# Mutating a nanobody against the toxin RelE

The target is the addiction module toxin RelE from Gammaproteobacteria.

Target sequence: MLTLEYATQFKKDFKKIAKLPIPDVVEVGHVIKLLQLGETLPDKYVDHMLSGNWQGYRDCHVKPDLLLIYKADNNSLKLARIGTHSELFR

Starting nanobody, numbered sequentially along the chain: ELQLVESGGGLVQAGGSLTVSCAASGRPISDFNMGWSRQAPGKERELVAVIAIVDLEGYADTVKGRFTISRDNAKNTLYLQMNSLKPEDTAMYYCAAQSSYSSDFDYWGQGTQVTVSG

The two are predicted to dock like this:
Amino acid sequence: MLTLEYATQFKKDFKKIAKLPIPDVVEVGHVIKLLQLGETLPDKYVDHMLSGNWQGYRDCHVKPDLLLIYKADNNSLKLARIGTHSELFR
Amino acid sequence: ELQLVESGGGLVQAGGSLTVSCAASGRPISDFNMGWSRQAPGKERELVAVIAIVDLEGYADTVKGRFTISRDNAKNTLYLQMNSLKPEDTAMYYCAAQSSYSSDFDYWGQGTQVTVSG
Repeated sequence: MLTLEYATQFKKDFKKIAKLPIPDVVEVGHVIKLLQLGETLPDKYVDHMLSGNWQGYRDCHVKPDLLLIYKADNNSLKLARIGTHSELFR
Repeated sequence: ELQLVESGGGLVQAGGSLTVSCAASGRPISDFNMGWSRQAPGKERELVAVIAIVDLEGYADTVKGRFTISRDNAKNTLYLQMNSLKPEDTAMYYCAAQSSYSSDFDYWGQGTQVTVSG
């Protein structure tokens, strides 16, 4: 099981989403758990590689407009950003 | 195998406070998304609070501002602090954990009764 690492900006993003309803919190937790276990995400999460400034990172859609940017390596899962598309890619 | 045992329920006056606890064994609760659900007689079970593995908390509108979920990973214990209790909070309170295999809560305790009298 991968070790979680939190980017500084992820912690700031996280405070903003702390007001989500229960189903959304459950979904965020579920997706992060699957990634921590090294599982392939179901297609509904639209998991894909990023490019440019995010080279080496992946993006998945916990909800249509709730995105998680992350990078998994051999030992760790780095949580980089979480938020809406406009917040993360403006 | 994760096992969950609730405690701390009891009779409390309206406006009072109560903390219920969930002692976990078999697996560390840090591996799980955890929650508290409640069921009053004749009503459906409802989730009132959840805490994800990254410590993201969620609350039902009916308890928001009055209830606080927390966990102590070292003691392998989940808590629900209930303040400003109302008679409508009377229910059996269940600790729950979400398995990695679904978005549903699959592990449940036996429950602890909370009764709020006016």

All structures here are computed rather than measured, so every effect on binding is a prediction.

## 1. V50L, A52Y and L56F

This mutant is a far poorer predicted binder than the starting design, which remains the baseline. All three positions lie in CDR2. Originally, V50 rests against target I22, V25 and V26, A52 grazes target V25 and G29, and L56 covers a hydrophobic patch around target F14 and A18. The mutant cannot be placed reliably on RelE. Enlarging three side chains that all face target V25 may crowd the interface.

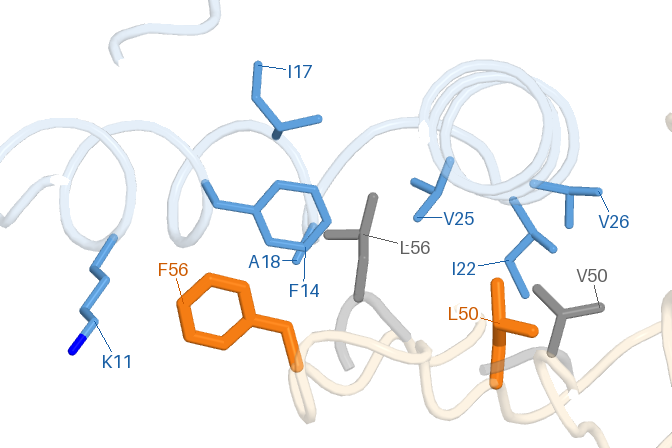
L56F and V50L beside target F14, A18, I22 and V25, with old side chains gray, new ones orange and target residues blue. Dashes in these pictures mark polar contacts in a single prediction; a bond that most other predictions lack is treated as absent in the text.

## 2. N33H, D55E and Y59W

The combination is computed to be strongly unfavorable. In the baseline, CDR1 residue N33 lies against target G29 and hydrogen-bonds to its backbone, while D55 and Y59 in CDR2 only brush target F14 and I22, respectively. No dependable complex emerges for the mutant. Glycine lets a partner approach a helix closely, so histidine may fit poorly there, although its effect is not isolated.

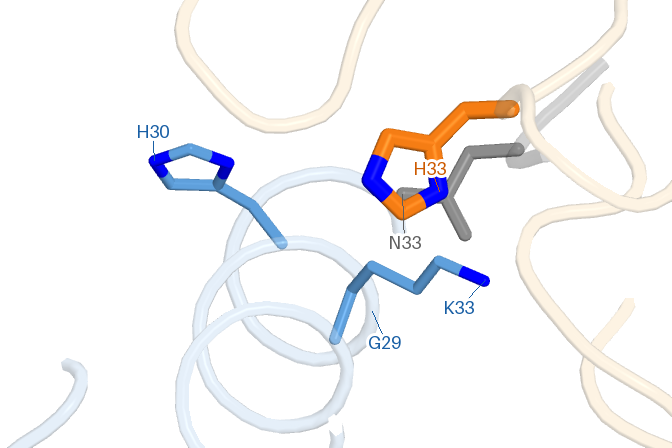
N33H near target G29, H30 and K33.

## 3. V54I and S100P

This pair gives a better predicted binder and becomes the baseline. In CDR2, I54 keeps valine's contacts with target Y6, F14 and I32 while offering more nonpolar surface. In CDR3, P100 settles against target K33 and L37, which serine only skimmed. Either mutation could supply the gain through closer packing, and it comes despite loss of the hydrogen bond from binder N33 to target G29.

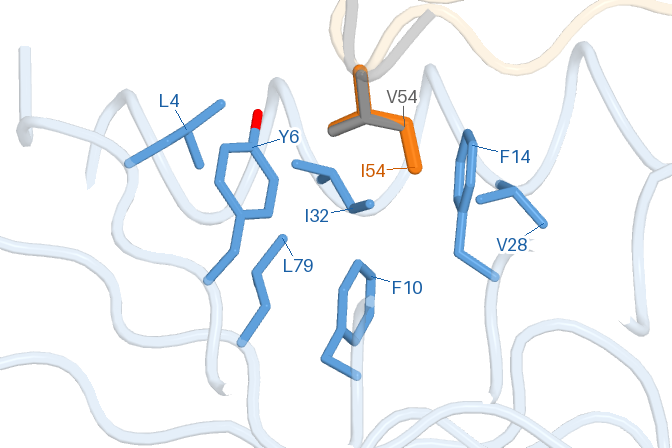
V54I among target Y6, F10, F14 and I32.

## 4. N33E, G58Y and Y59T

Predicted binding is far poorer, and the baseline stands. Before mutation, binder N33 contacts target G29, while G58 and Y59 in CDR2 make only glancing contact around target I22. The mutant's orientation is uncertain. A charge pressed against the target helix, or an aromatic ring where there was no side chain, could each be costly.

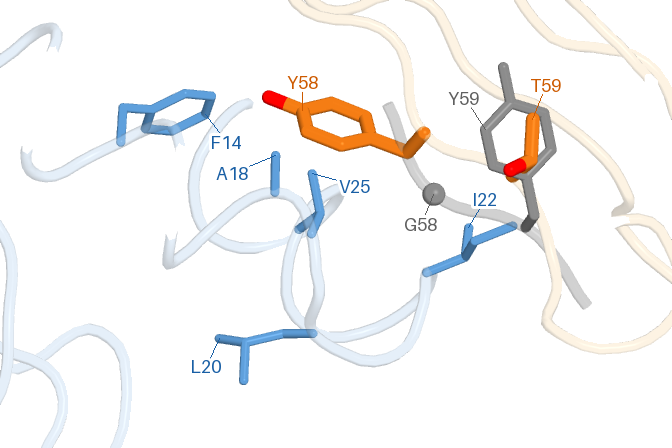
G58Y and Y59T near target A18, L20, I22 and V25.

## 5. Y101F and F105T

These CDR3 mutations are computed to be highly unfavorable. Baseline Y101 leans on target L37 and E39, and F105 on target V26. One mutation removes a hydroxyl, and the other trades a broad hydrophobic ring for a small polar group. Uncovering V26 is a plausible cost, but the model gives no trustworthy arrangement in which to check it.

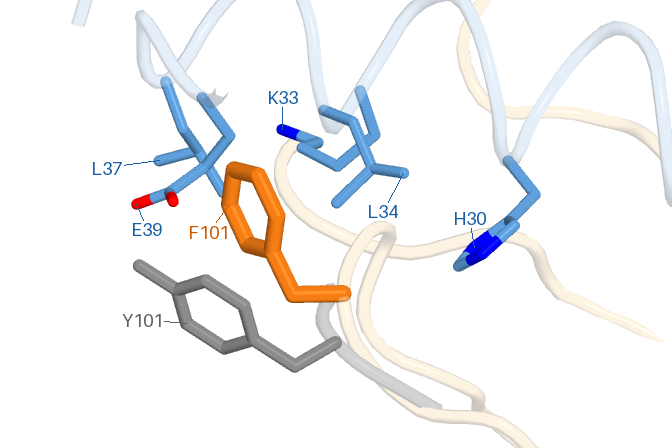
Y101F laid onto the baseline's pose, near target L34, L37 and E39.

## 6. E57R, G58Y and Y101T

The result is a much poorer predicted binder, with no well-defined placement on the target. In the baseline, CDR2 residue E57 lightly touches target A18 and V25. The mutant reverses its charge, adds a ring next door and removes the ring that meets target L37 and E39. G58Y also appears in mutant 4, which raises suspicion about bulk at that position without proving it responsible.

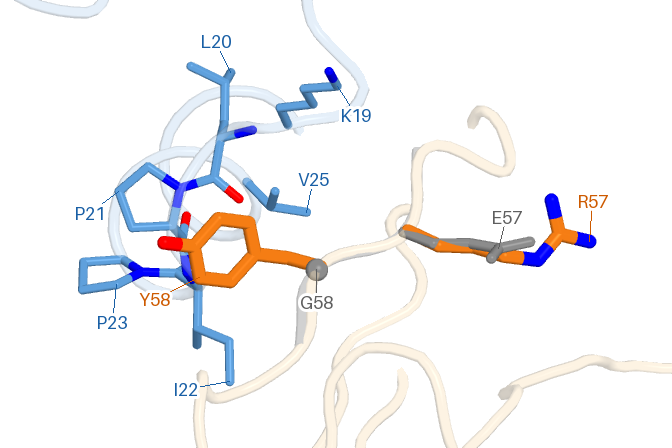
G58Y and E57R laid onto the baseline's pose, near target K19, L20, I22 and V25.

## 7. F105L

On its own, this mutation is computed to be unfavorable. Binder F105 reaches target V26, whereas leucine holds no consistent target contact in this setting, suggesting that the ring's reach is useful. Binder P100 also loses touch with target K33. The hydrogen bond from binder N33 to target G29 returns but evidently does not compensate.

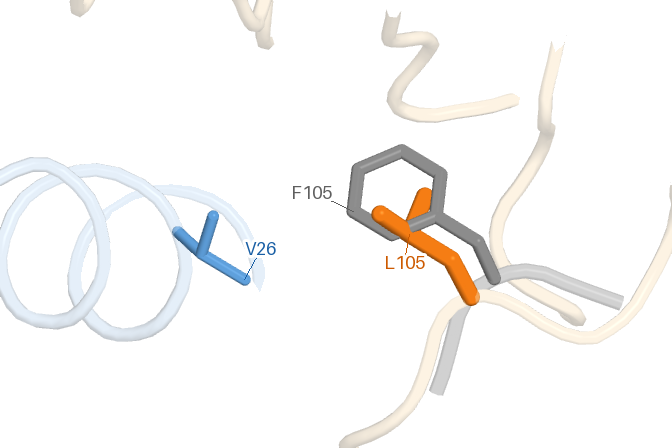
F105L beside target V26.

## 8. I54L, Y59P and F105L

This mutant is a far poorer predicted binder. Baseline I54 fits against target Y6, F14 and I32, and Y59 just reaches target I22. The new contacts cannot be modeled with confidence. Beyond the cost already seen for F105L, leucine's different branching may disturb the fit at 54, and proline may distort the end of CDR2.

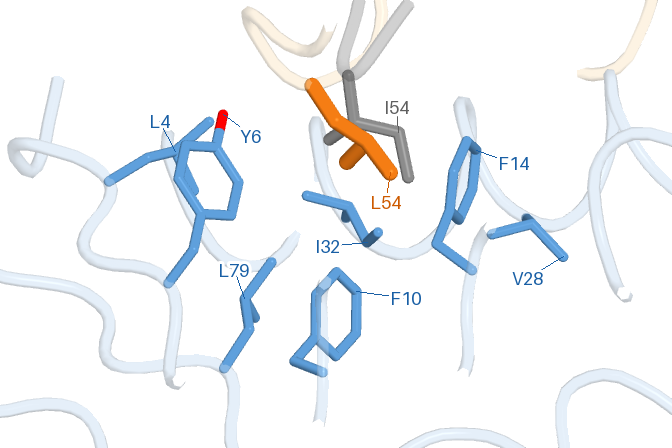
I54L among target Y6, F10, F14 and I32.

## 9. G58L and Y101S

Together these are computed to be strongly unfavorable, and the complex is left unresolved. Leucine adds bulk where binder G58 sits near target L20, I22 and V25, while serine removes the ring lying on target L37 and E39. Every mutant so far with a large residue at 58 fares badly, consistent with limited room, though each carries other mutations.

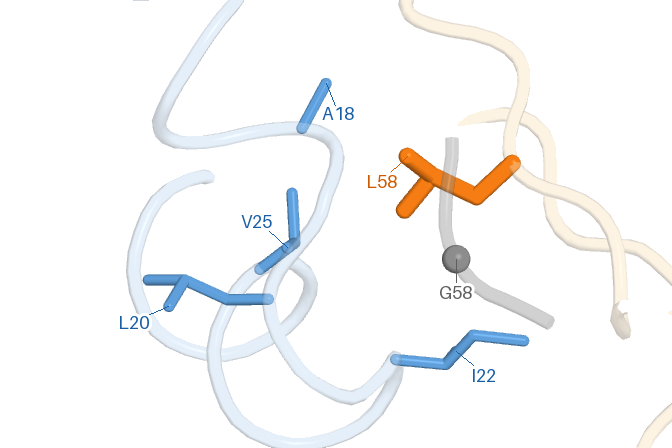
G58L near target A18, L20, I22 and V25.

## 10. A52L

This single mutation is computed to be favorable and joins V54I and S100P in the baseline. Alanine scarcely reaches target V25 and G29, but leucine sits firmly against both, probably filling the hollow that glycine leaves on the helix surface. The tyrosine in mutant 1 may have been too large for that space.

The neighbors adjust as well. Binder N33 regains its hydrogen bond to target G29, I53 reaches target L4, and I54 reaches target F10. In exchange, L56 loses target V28 and P100 loses target K33.

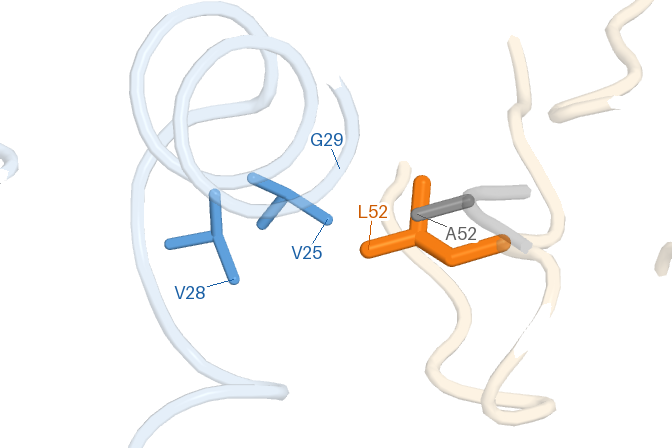
A52L beside target V25, V28 and G29.

## 11. I29V and Y101A

Predicted binding is essentially unchanged, so neither mutation is kept. Binder position 29, in CDR1, has no lasting target contact with either side chain. At 101, alanine gives up tyrosine's packing against target L37 and E39 and retains only faint contacts. The ring therefore seems dispensable here, which suggests that the companion mutations mattered more in mutants 5, 6 and 9.

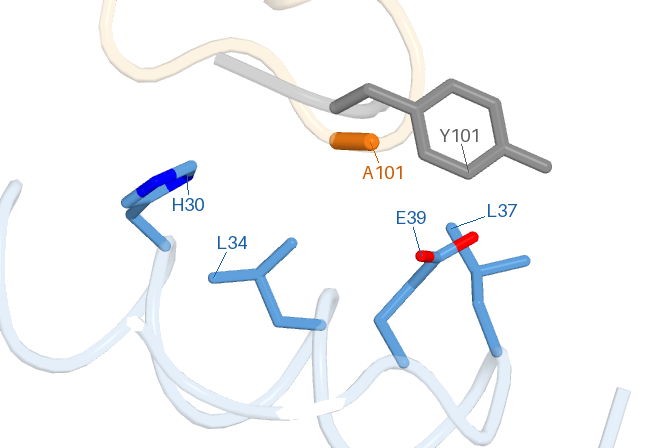
Y101A near target H30, L34, L37 and E39.

## 12. V50L and I53S

This pair yields a much poorer predicted binder. In CDR2, I53 spans target L4, I32 and K33, and serine replaces that packing with a hydrogen bond to K33. L50 keeps target V25 and V26 but loses I22. Elsewhere, binder I54 exchanges target F10 for L4, and P100 regains target K33.

A hydrogen bond to a flexible lysine probably repays little of the lost hydrophobic burial. However, V50L, also present in mutant 1, may share the blame.

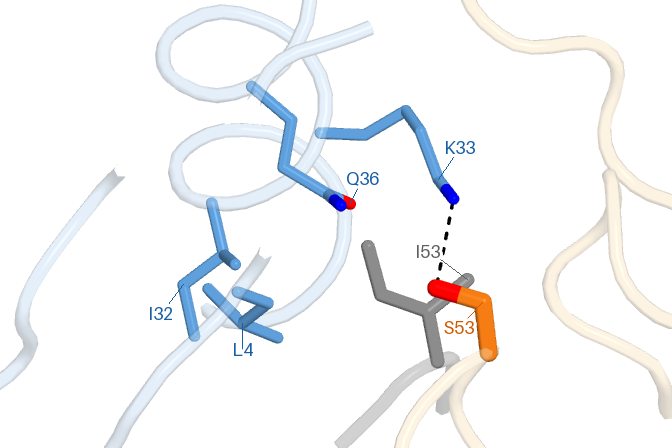
I53S near target L4, I32, K33 and Q36.

## 13. Y101A, S102T and S103V

These CDR3 mutations are computed to be roughly neutral and are not carried forward. T102 preserves serine's hydrogen bond to target H30, understandably, since it uses the binder's backbone. V103 lies against H30 as S103 did. A101 again gives up packing with target L37 and E39, while binder P100 picks up L37. This stretch appears tolerant of side-chain changes.

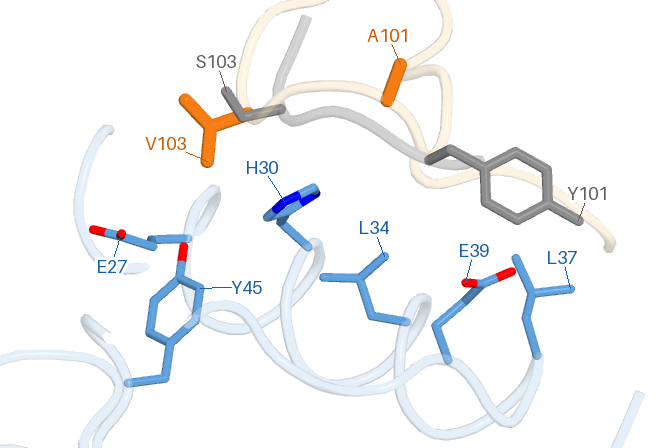
S103V and Y101A near target E27, H30, L37 and E39.

## 14. N33Y and Q98H

The mutant is a far poorer predicted binder. Y33 still touches target G29 but lacks asparagine's hydrogen bond, and H98 in CDR3 keeps glutamine's contact with target H30. Losses extend into CDR2, where L52 leaves target G29 and I54 leaves target F10 and I32. The large ring at 33 may prop the surfaces apart, though a contribution from H98 cannot be excluded.

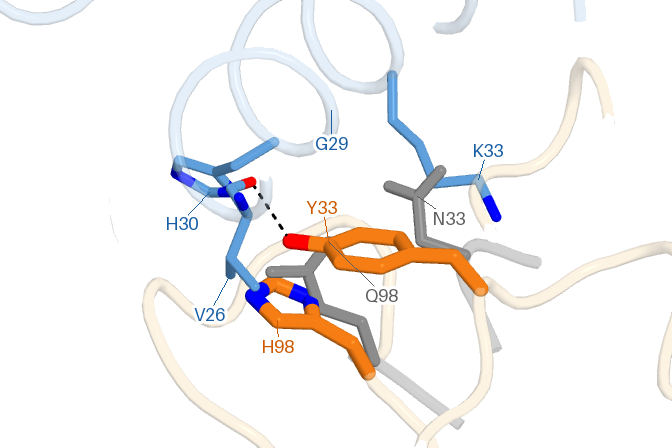
N33Y and Q98H beside target V26, G29, H30 and K33.

## 15. I54L and Q98L

This combination is computed to be unfavorable. Baseline I54 contacts target Y6, F10 and I32, and its backbone hydrogen-bonds to Y6. Leucine meets only target L4 and Y6, without that bond. Binder L98 keeps target H30 and adds V26, so the visible losses point toward position 54, where shape seems to matter even between isomers.

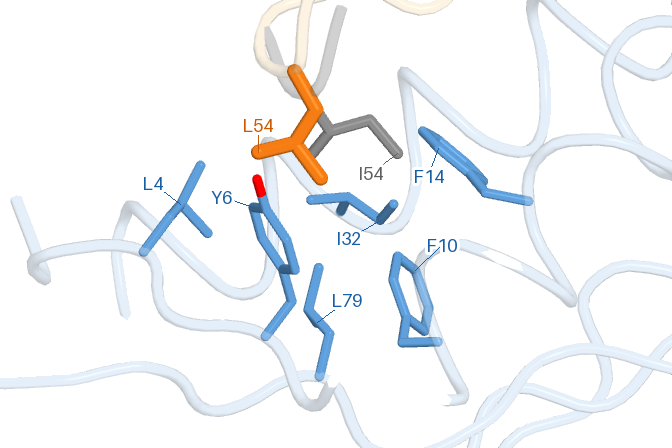
I54L among target L4, Y6, F10 and I32.

## 16. L56M, G58S and F105L

This mutant is a better predicted binder, and all three mutations are kept. Where L56 touched target F14, I17, A18 and V25, flexible methionine extends to Y6, F10, K11 and F14. S58 turns glycine's marginal contact into packing against target A18 and V25, with a hydrogen bond to the A18 backbone. L105 now maintains phenylalanine's contact with target V26, and binder Y101 gains target L34 and a hydrogen bond to E39.

Because F105L alone was unfavorable in an earlier baseline, the CDR2 pair is the likelier source of the gain, though no mutant isolates either member.

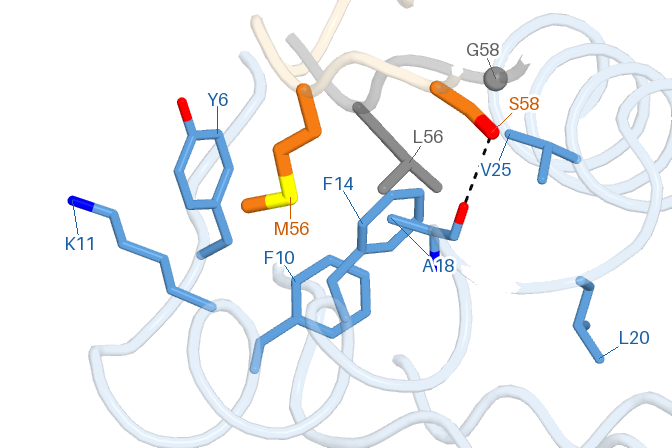
L56M and G58S near target Y6, F10, K11, F14, A18 and V25.

## What RelE asks of a binder

Mutant 16 is the best design overall and a far better predicted binder than the start. It carries A52L, V54I, L56M, G58S, S100P and F105L.

Final sequence: ELQLVESGGGLVQAGGSLTVSCAASGRPISDFNMGWSRQAPGKERELVAVILIIDMESYADTVKGRFTISRDNAKNTLYLQMNSLKPEDTAMYYCAAQSPYSSDLDYWGQGTQVTVSG

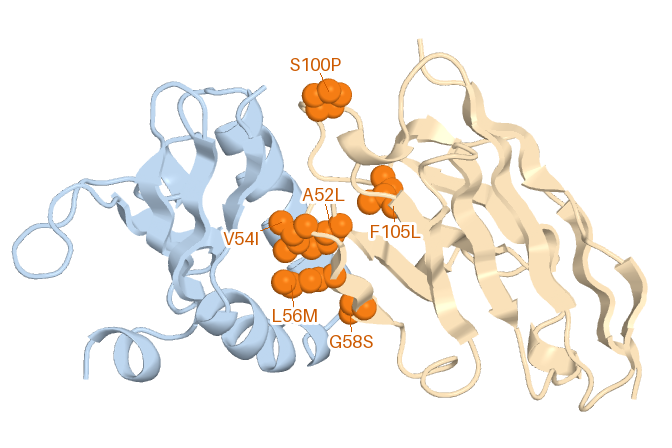
The final complex, with RelE pale blue, the nanobody pale orange and side chains that differ from the start as orange spheres.

The predictions favor a closely fitted, hydrophobic CDR2 against the target's helices and adjoining strand. Leucine at binder position 52, over target V25 and G29, has the clearest individual support. Combined mutations point to isoleucine at 53 for target L4, I32 and K33, and to isoleucine at 54 and methionine at 56 for the aromatic cluster of target Y6, F10 and F14.

Where target backbone is accessible, the favored side chains are small and polar: binder N33 at target G29, and S58 at target A18. In CDR3, the models prefer a hydrophobic residue at 105 that reaches target V26, while positions 101 to 103 allow more variety.

The predictions argue against large residues at 33 and 58, leucine at 50 or 54, tyrosine at 52 and serine at 53, although each was tested only alongside other mutations. Overall, they favor added bulk where it fills a gap, and hydrogen bonds that leave the hydrophobic packing intact.